Q: The target is a DUF4275 domain-containing protein from Planctomycetaceae, possibly just one domain of it: MMRINSEKLQEFLTSQSVEIVERFDTKTAGKLRSEWKNTFAFGFRVPTGGLFWHVFTYEHAVYITGKQALRRFNEESPVAFVVFPSPSADSTCYYCKAEKMPDFSEYRDDLFVCNRDLDWTMAYTHEEGLGPFYSRKEWQTWYTGS

The starting design is a 77-residue minibinder: MNKDPYEVWRLVRRLQREGNKVDEWSEEEAKRFLRRARKLLSEIKDDPNPLIQVAAKLAKDVIEFVQDEMGLTDDDI

The two are predicted to dock like this:
Amino acid sequence: MMRINSEKLQEFLTSQSVEIVERFDTKTAGKLRSEWKNTFAFGFRVPTGGLFWHVFTYEHAVYITGKQALRRFNEESPVAFVVFPSPSADSTCYYCKAEKMPDFSEYRDDLFVCNRDLDWTMAYTHEEGLGPFYSRKEWQTWYTGS
Amino acid sequence: MNKDPYEVWRLVRRLQREGNKVDEWSEEEAKRFLRRARKLLSEIKDDPNPLIQVAAKLAKDVIEFVQDEMGLTDDDI
């Protein structure tokens, strides 16, 4: 049976023992996605179709990858984080808590994790071997150069 | 003369990519990497340019990451 994108993400979060504290409504999710773009993609034209992680592969935003990214991500607090998928037609956006950060690479699709204040983000891609990308607001040139 | 911040960023980004291969390294390879990375850090750490200061933080982070992974102290390098 074909799954709706929101059901797939909800099932994954549950399988990882992540509590969904709140599913943001469409307006709130849209504001968060816009704030994410303003924070990590300022001045970058995101391609049609909403592949936000291109901001990293085109070297527009500063990021780290690999074990270094996993080290920093696992140091972030698991008690308050936001998760949303990439497709622009999917407004799904969950506010979550967990006992430990899950391995989101097992979702095997585009996924963005951040805190509500957007101090940090982790971006996963659907492409095996590409990403994840960990980044911080304070690393970005438009934030630090002003 | 002032360093070009974008050139510094390219060098630090290269260190980050190289350091993610630490699992493939011998202790001697790790020490060579650390000496190169510490040299770059020493050249940029006191630059007042805020972009270079961020790059210096990233260079320091990769140094600490590699040292932790290999169990190396500053005296070992």

Where does it sit?

A: The site spans target residues E59 to R72 and a patch around W139, T141 and W142. Binder helix 1 runs W9, R13, Q16, N20 and D23 along the first stretch. Helix 3 lays L51, V54 and L58 on the patch, while its D61, F65, D68 and E69 meet target K67, Q68, R71 and R72. All structures and effects on binding here are computed predictions, not measurements.

Q: Briefly, what does P50→L + L58→S + D61→I do to binding?

A: It is predicted to impair it severely, so the starting design remains the baseline. In helix 3, P50 grazes target T144, L58 rests against target W139, and D61 forms a salt bridge with target R72. The mutant has no reliable placement. Losing hydrophobic cover and a charge pair could explain that, but no single mutation can be blamed.

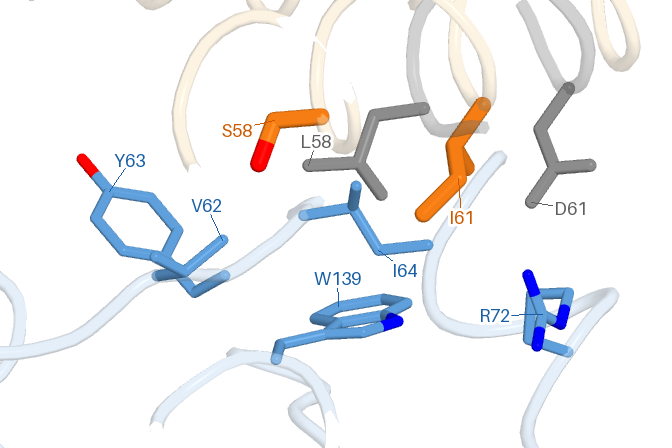
Binder D61→I + L58→S near target I64, R72 and W139, with old side chains gray, new ones orange and target residues blue. Dashes in these pictures mark polar contacts in a single prediction; the description keeps to bonds found in a majority of the models.

Q: How would W9→I + N20→Q + V62→T change engagement with the target?

A: Predicted engagement is about the same, and the baseline stays. Binder I9 only brushes target V62, where tryptophan packs. Binder Q20 keeps a hydrogen bond to target Q68 but lacks asparagine's bonds to the target backbone. Binder T62, Q16 and D61 gain side-chain bonds to Q68, while D61 loses its salt bridge. The gains and losses may cancel.

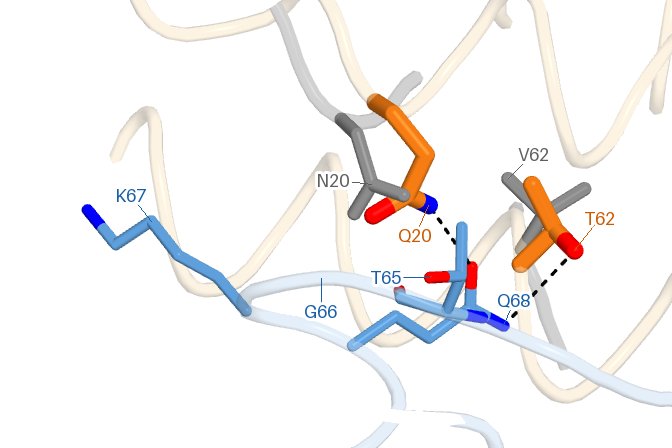
Binder N20→Q + V62→T beside target T65, G66, K67 and Q68.

Q: Could you check whether G19→A gives the target a stronger partner?

A: No, a weaker one is predicted. Glycine and alanine at this helix 1 position both make only marginal contact with target Q68, so the contacts don't explain the drop.

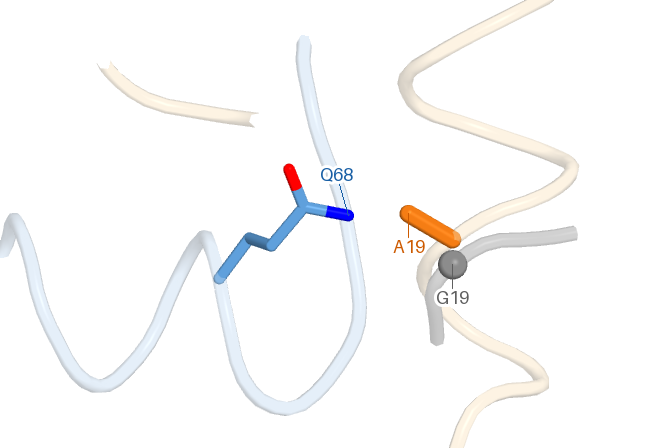
Binder G19→A beside target Q68.

Q: What about G19→Q + V54→Y + F65→Y and binding?

A: Predicted binding falls sharply. In the baseline, binder G19 skirts target Q68, V54 nestles against target W139 and T144, and F65 lies on target K67 and Q68. All three replacements add bulk, so crowding is plausible, but the mutant's position is too uncertain to show new contacts.

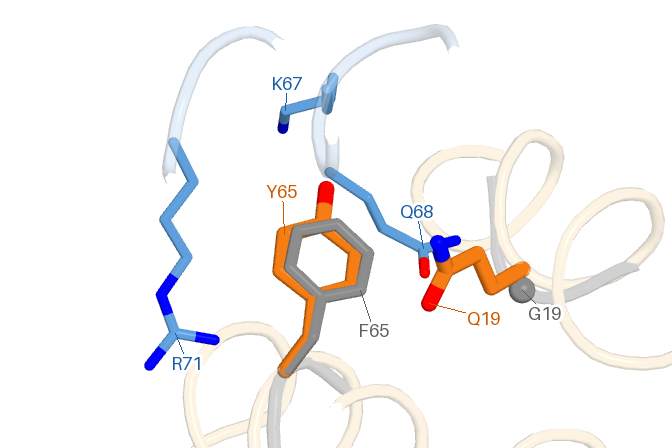
Binder F65→Y + G19→Q, overlaid on the baseline pose, near target K67, Q68 and R71.

Q: How would N20→H + L51→S + E69→Q affect engagement?

A: It is expected to weaken it greatly, leaving no dependable bound arrangement. The mutations replace binder N20, which hydrogen-bonds to target T65 and Q68, shrink the leucine touching target T141, and neutralize the glutamate paired with target K67. Any of these could contribute.

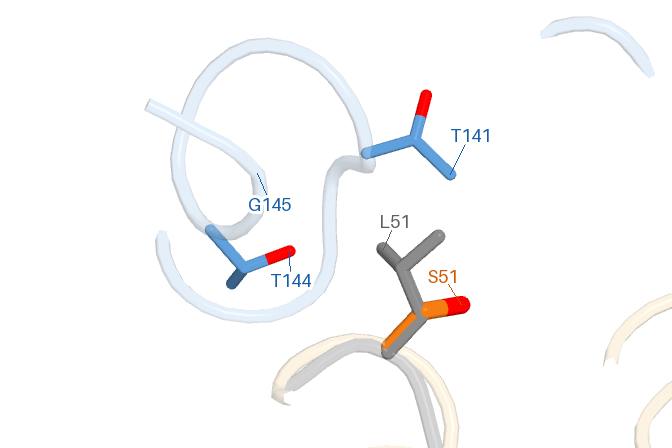
Binder L51→S, overlaid on the baseline pose, near target T141, T144 and G145.

Q: Does G19→Q alone make a stronger partner than the baseline?

A: No, a far weaker one in the prediction. Binder G19 hardly meets target Q68, yet with glutamine there the complex cannot be placed reliably. This mutation alone could account for the earlier result with the two tyrosines. Since alanine also hurts, the position may have little room or need glycine's backbone freedom.

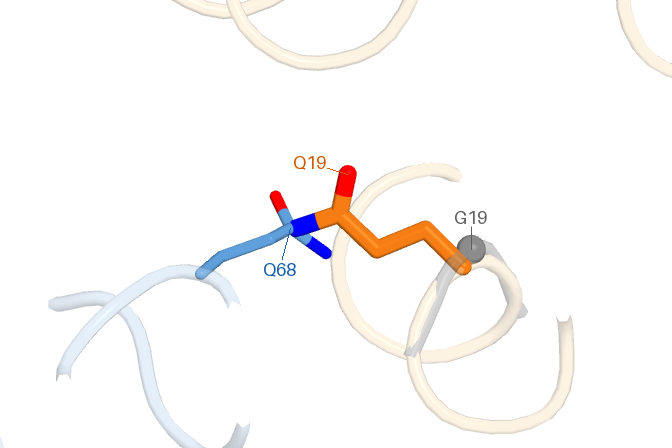
Binder G19→Q, overlaid on the baseline pose, beside target Q68.

Q: In short, Q16→D and binding?

A: It badly impairs predicted binding. Binder Q16, in helix 1, hydrogen-bonds through its own backbone to target Q68, and the mutant has no trustworthy pose to compare. Aspartate has the same backbone atoms, which suggests that glutamine's side chain matters too.

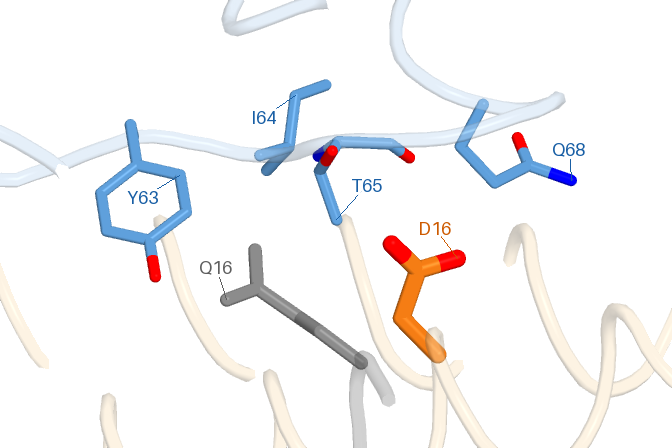
Binder Q16→D near target Y63, I64, T65 and Q68.

Q: How would W9→R change the binder's engagement?

A: It strengthens predicted engagement, and this mutant becomes the baseline. The helix 1 tryptophan leans on target V62, whereas arginine lightly touches target E59, H60, A61, V62 and T141. A flexible, positive side chain may suit a loop offering an acid and backbone carbonyls, though such faint contacts leave the reason uncertain.

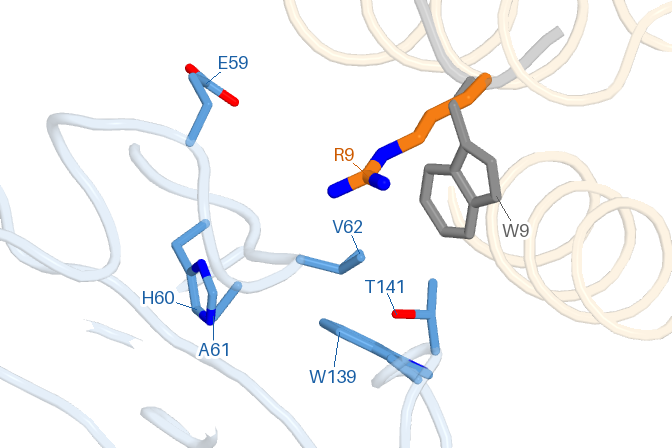
Binder W9→R among target E59, H60, A61, V62 and T141.

Q: With R9 in place, does Q16→Y give the target a stronger partner?

A: No, it is modelled as a much weaker one. Glutamine's backbone bond to target Q68 gives way to an unresolved interface. The aromatic ring may fit poorly here, although the aspartate result suggests that bulk is not the only concern.

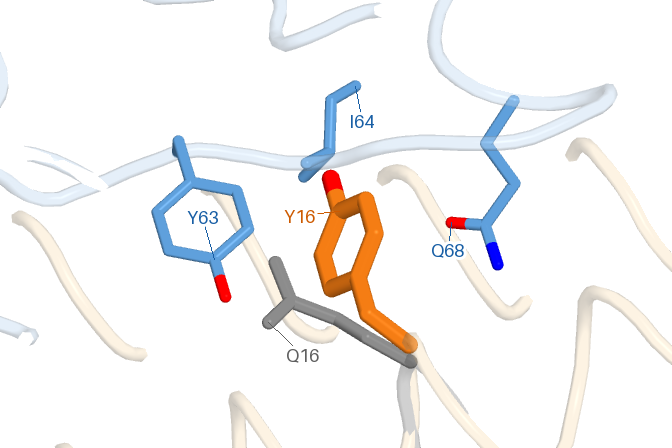
Binder Q16→Y near target Y63, I64 and Q68.

Q: What does N20→D do to binding?

A: It impairs computed binding heavily. Binder N20 hydrogen-bonds to the backbone of target T65, K67 and Q68, and to the Q68 side chain. Aspartate keeps all but the T65 bond, plausibly because it lacks asparagine's hydrogen-bond donor. Elsewhere, binder R9 gains a salt bridge to target E59, but binder R13 loses a hydrogen bond to target Y63, and binder E69 its bridge to target K67.

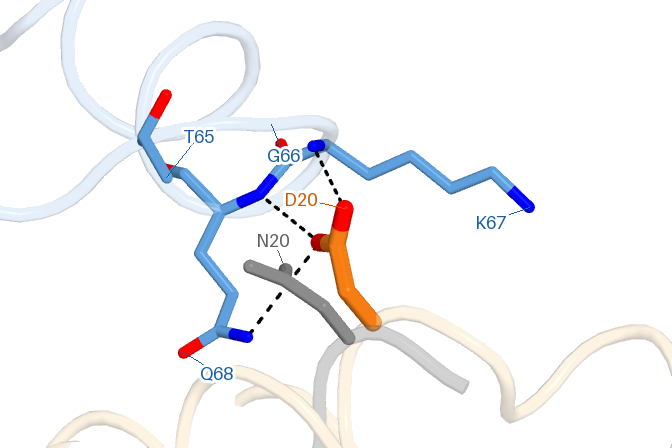
Binder N20→D beside target T65, G66, K67 and Q68.

Q: How would L51→R + L58→I + D68→N alter engagement?

A: Engagement is predicted to strengthen, and all three helix 3 mutations join R9 in the baseline. Binder R51 keeps leucine's contact with target T141, adds a hydrogen bond to its backbone, and reaches target W142. Binder I58 covers target W139 as leucine does, while N68 gives up the salt bridge to target R71.

Elsewhere, binder R9 now bonds to the backbone of target A61, and binder Q16 touches target I64 and bonds to the T65 backbone. The links from binder R13 to target Y63 and binder E69 to target K67 drop out. Arginine's long stem and polar tip are an appealing explanation, but R51 is not tested alone.

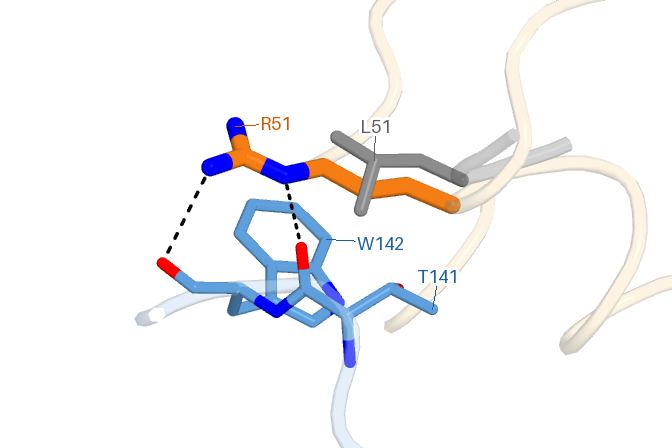
Binder L51→R beside target T141 and W142.

Q: Could you check whether Q16→H makes a stronger partner than this baseline?

A: No, a far weaker one is expected. Histidine retains glutamine's packing against target I64 and Q68 and its hydrogen bonds to T65 and Q68, and it also rests on T65. Binder R51 loses its packing against target T141, but the contacts hardly explain so large a decline.

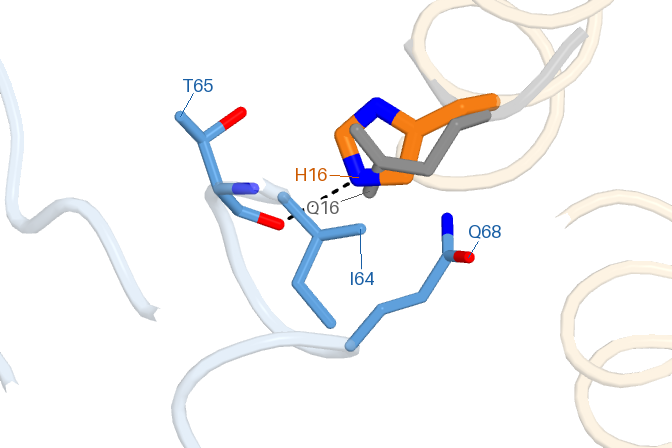
Binder Q16→H near target I64, T65 and Q68.

Q: Briefly, N68→D and binding?

A: No real effect is predicted, so the baseline keeps N68. Asparagine only skims target R71, while aspartate packs against it and restores the salt bridge. That bridge seems to be worth little, perhaps because water competes for both charges. The earlier gain therefore probably comes from L51→R, L58→I or both.

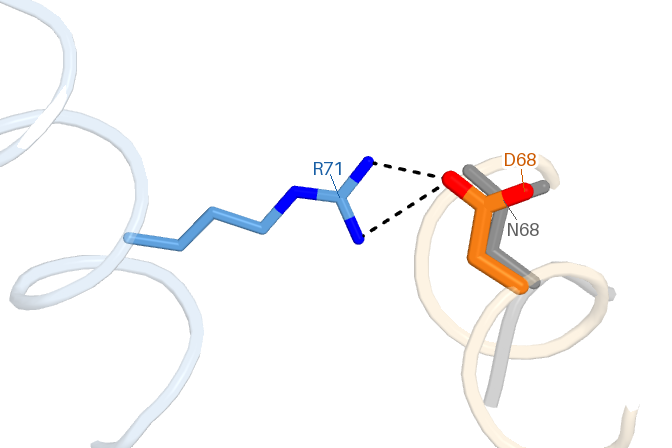
Binder N68→D beside target R71.

Q: How would A55→M change engagement?

A: It leaves modelled engagement about the same and is not carried forward. Binder A55, in helix 3, has no consistent target contact, whereas methionine reaches target V62 and W142. There appears to be room for a longer hydrophobic side chain, but little reward for filling it.

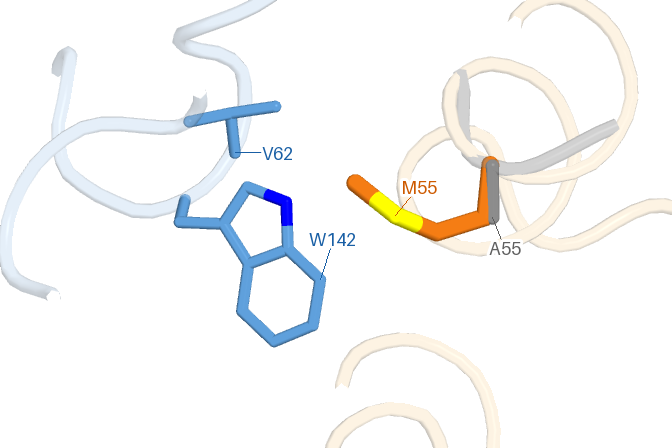
Binder A55→M near target V62 and W142.

Q: Does Q16→L + R51→K + I58→L offer the target a stronger partner?

A: No, the prediction is a weaker one. Binder L16 still touches target I64, but its side chain cannot hydrogen-bond to the T65 backbone. Binder K51 stays against target T141 and W142 without arginine's backbone bond, and L58 still covers target W139. Binder R9 also loses its bond to target A61. New salt bridges, from binder K57 to target E138 and binder E69 to target K67, apparently don't compensate. The lost backbone bonds are a likely cause, though the mutations can't be separated.

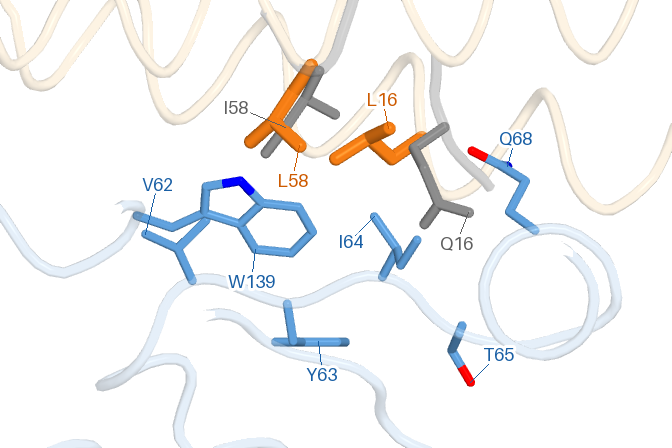
Binder Q16→L + I58→L near target I64, T65, Q68 and W139.

Q: What does the binder mutation V62→S do to binding?

A: It has essentially no predicted effect, and valine stays. This helix 3 valine scarcely reaches target Q68. Serine hydrogen-bonds to it, and binder I58 gains contact with target I64. As with the earlier threonine here, the new bond may simply replace one to water.

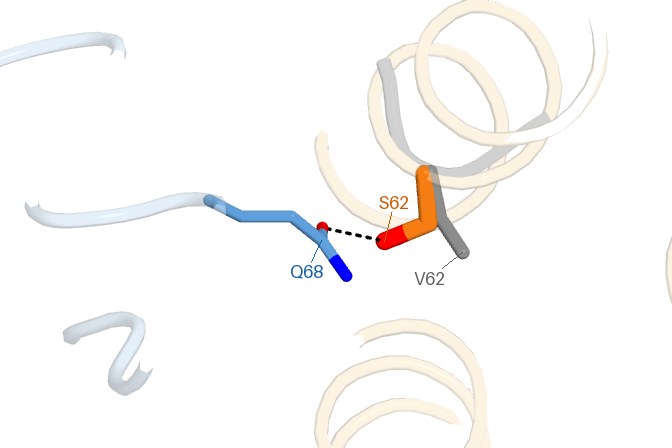
Binder V62→S beside target Q68.

Q: How would Q16→K affect engagement?

A: It greatly weakens predicted engagement. Lysine keeps the bond from its own backbone to target Q68, but bonds to the backbone of target Y63 instead of T65 and loses the packing against I64 and Q68. Binder R9 loses its bond to target A61 and R13 its packing against target E59, while binder V54 and I58 pick up target V62. This suggests the binder settles differently without glutamine.

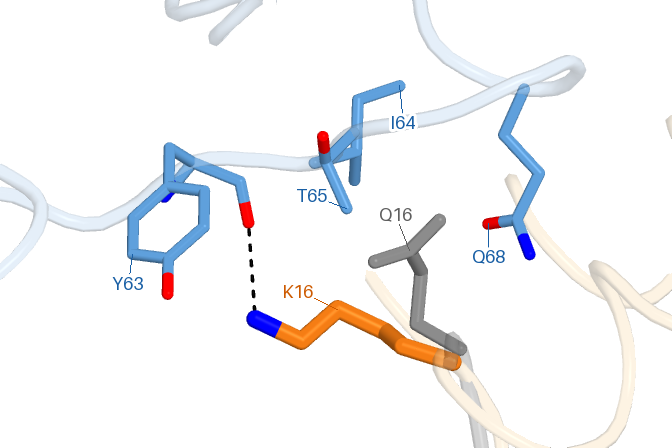
Binder Q16→K near target Y63, I64, T65 and Q68.

Q: Which design comes out best overall?

A: The one carrying W9→R + L51→R + L58→I + D68→N: MNKDPYEVRRLVRRLQREGNKVDEWSEEEAKRFLRRARKLLSEIKDDPNPRIQVAAKIAKDVIEFVQNEMGLTDDDI

It is predicted to bind far better than the starting design, with a confidently modelled interface.

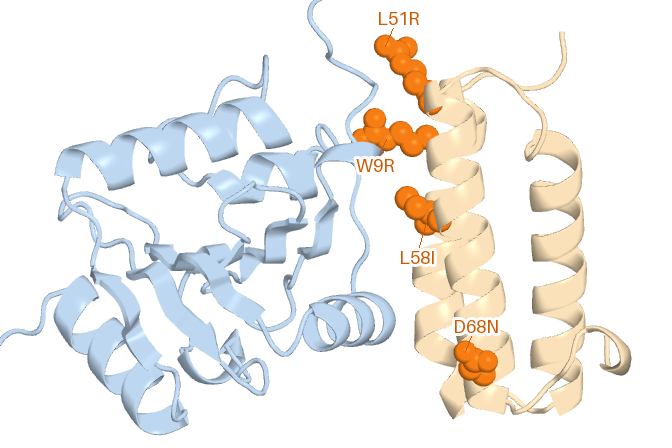
The whole final complex, with the target pale blue, the binder pale orange and the side chains of W9→R + L51→R + L58→I + D68→N as orange spheres.

Q: What does this target want from a binder?

A: The predictions favor side chains that hydrogen-bond to its loop backbone. In the best design, binder R9 reaches target E59 to A61, Q16 reaches target T65, N20 reaches target T65, K67 and Q68, and R51 reaches target T141. That points to arginine at 9, probably arginine at 51, and neutral amides at 16 and 20.

Around these, the favored design keeps hydrophobic V54 and I58 on target W139, and F65 against target K67, Q68 and R71. Binder R13 and R17 pair with target E59, D23 with target K67, and D61 with target R72, though none of these is tested alone.

The predictions argue against enlarging binder G19, putting aspartate at 20, or replacing Q16, where aspartate, tyrosine, histidine and lysine each cost a great deal. Extra contacts at binder positions 55, 62 and 68 bring no clear predicted gain, so preserving the bonds to the target's backbone appears to matter more than adding contacts around them.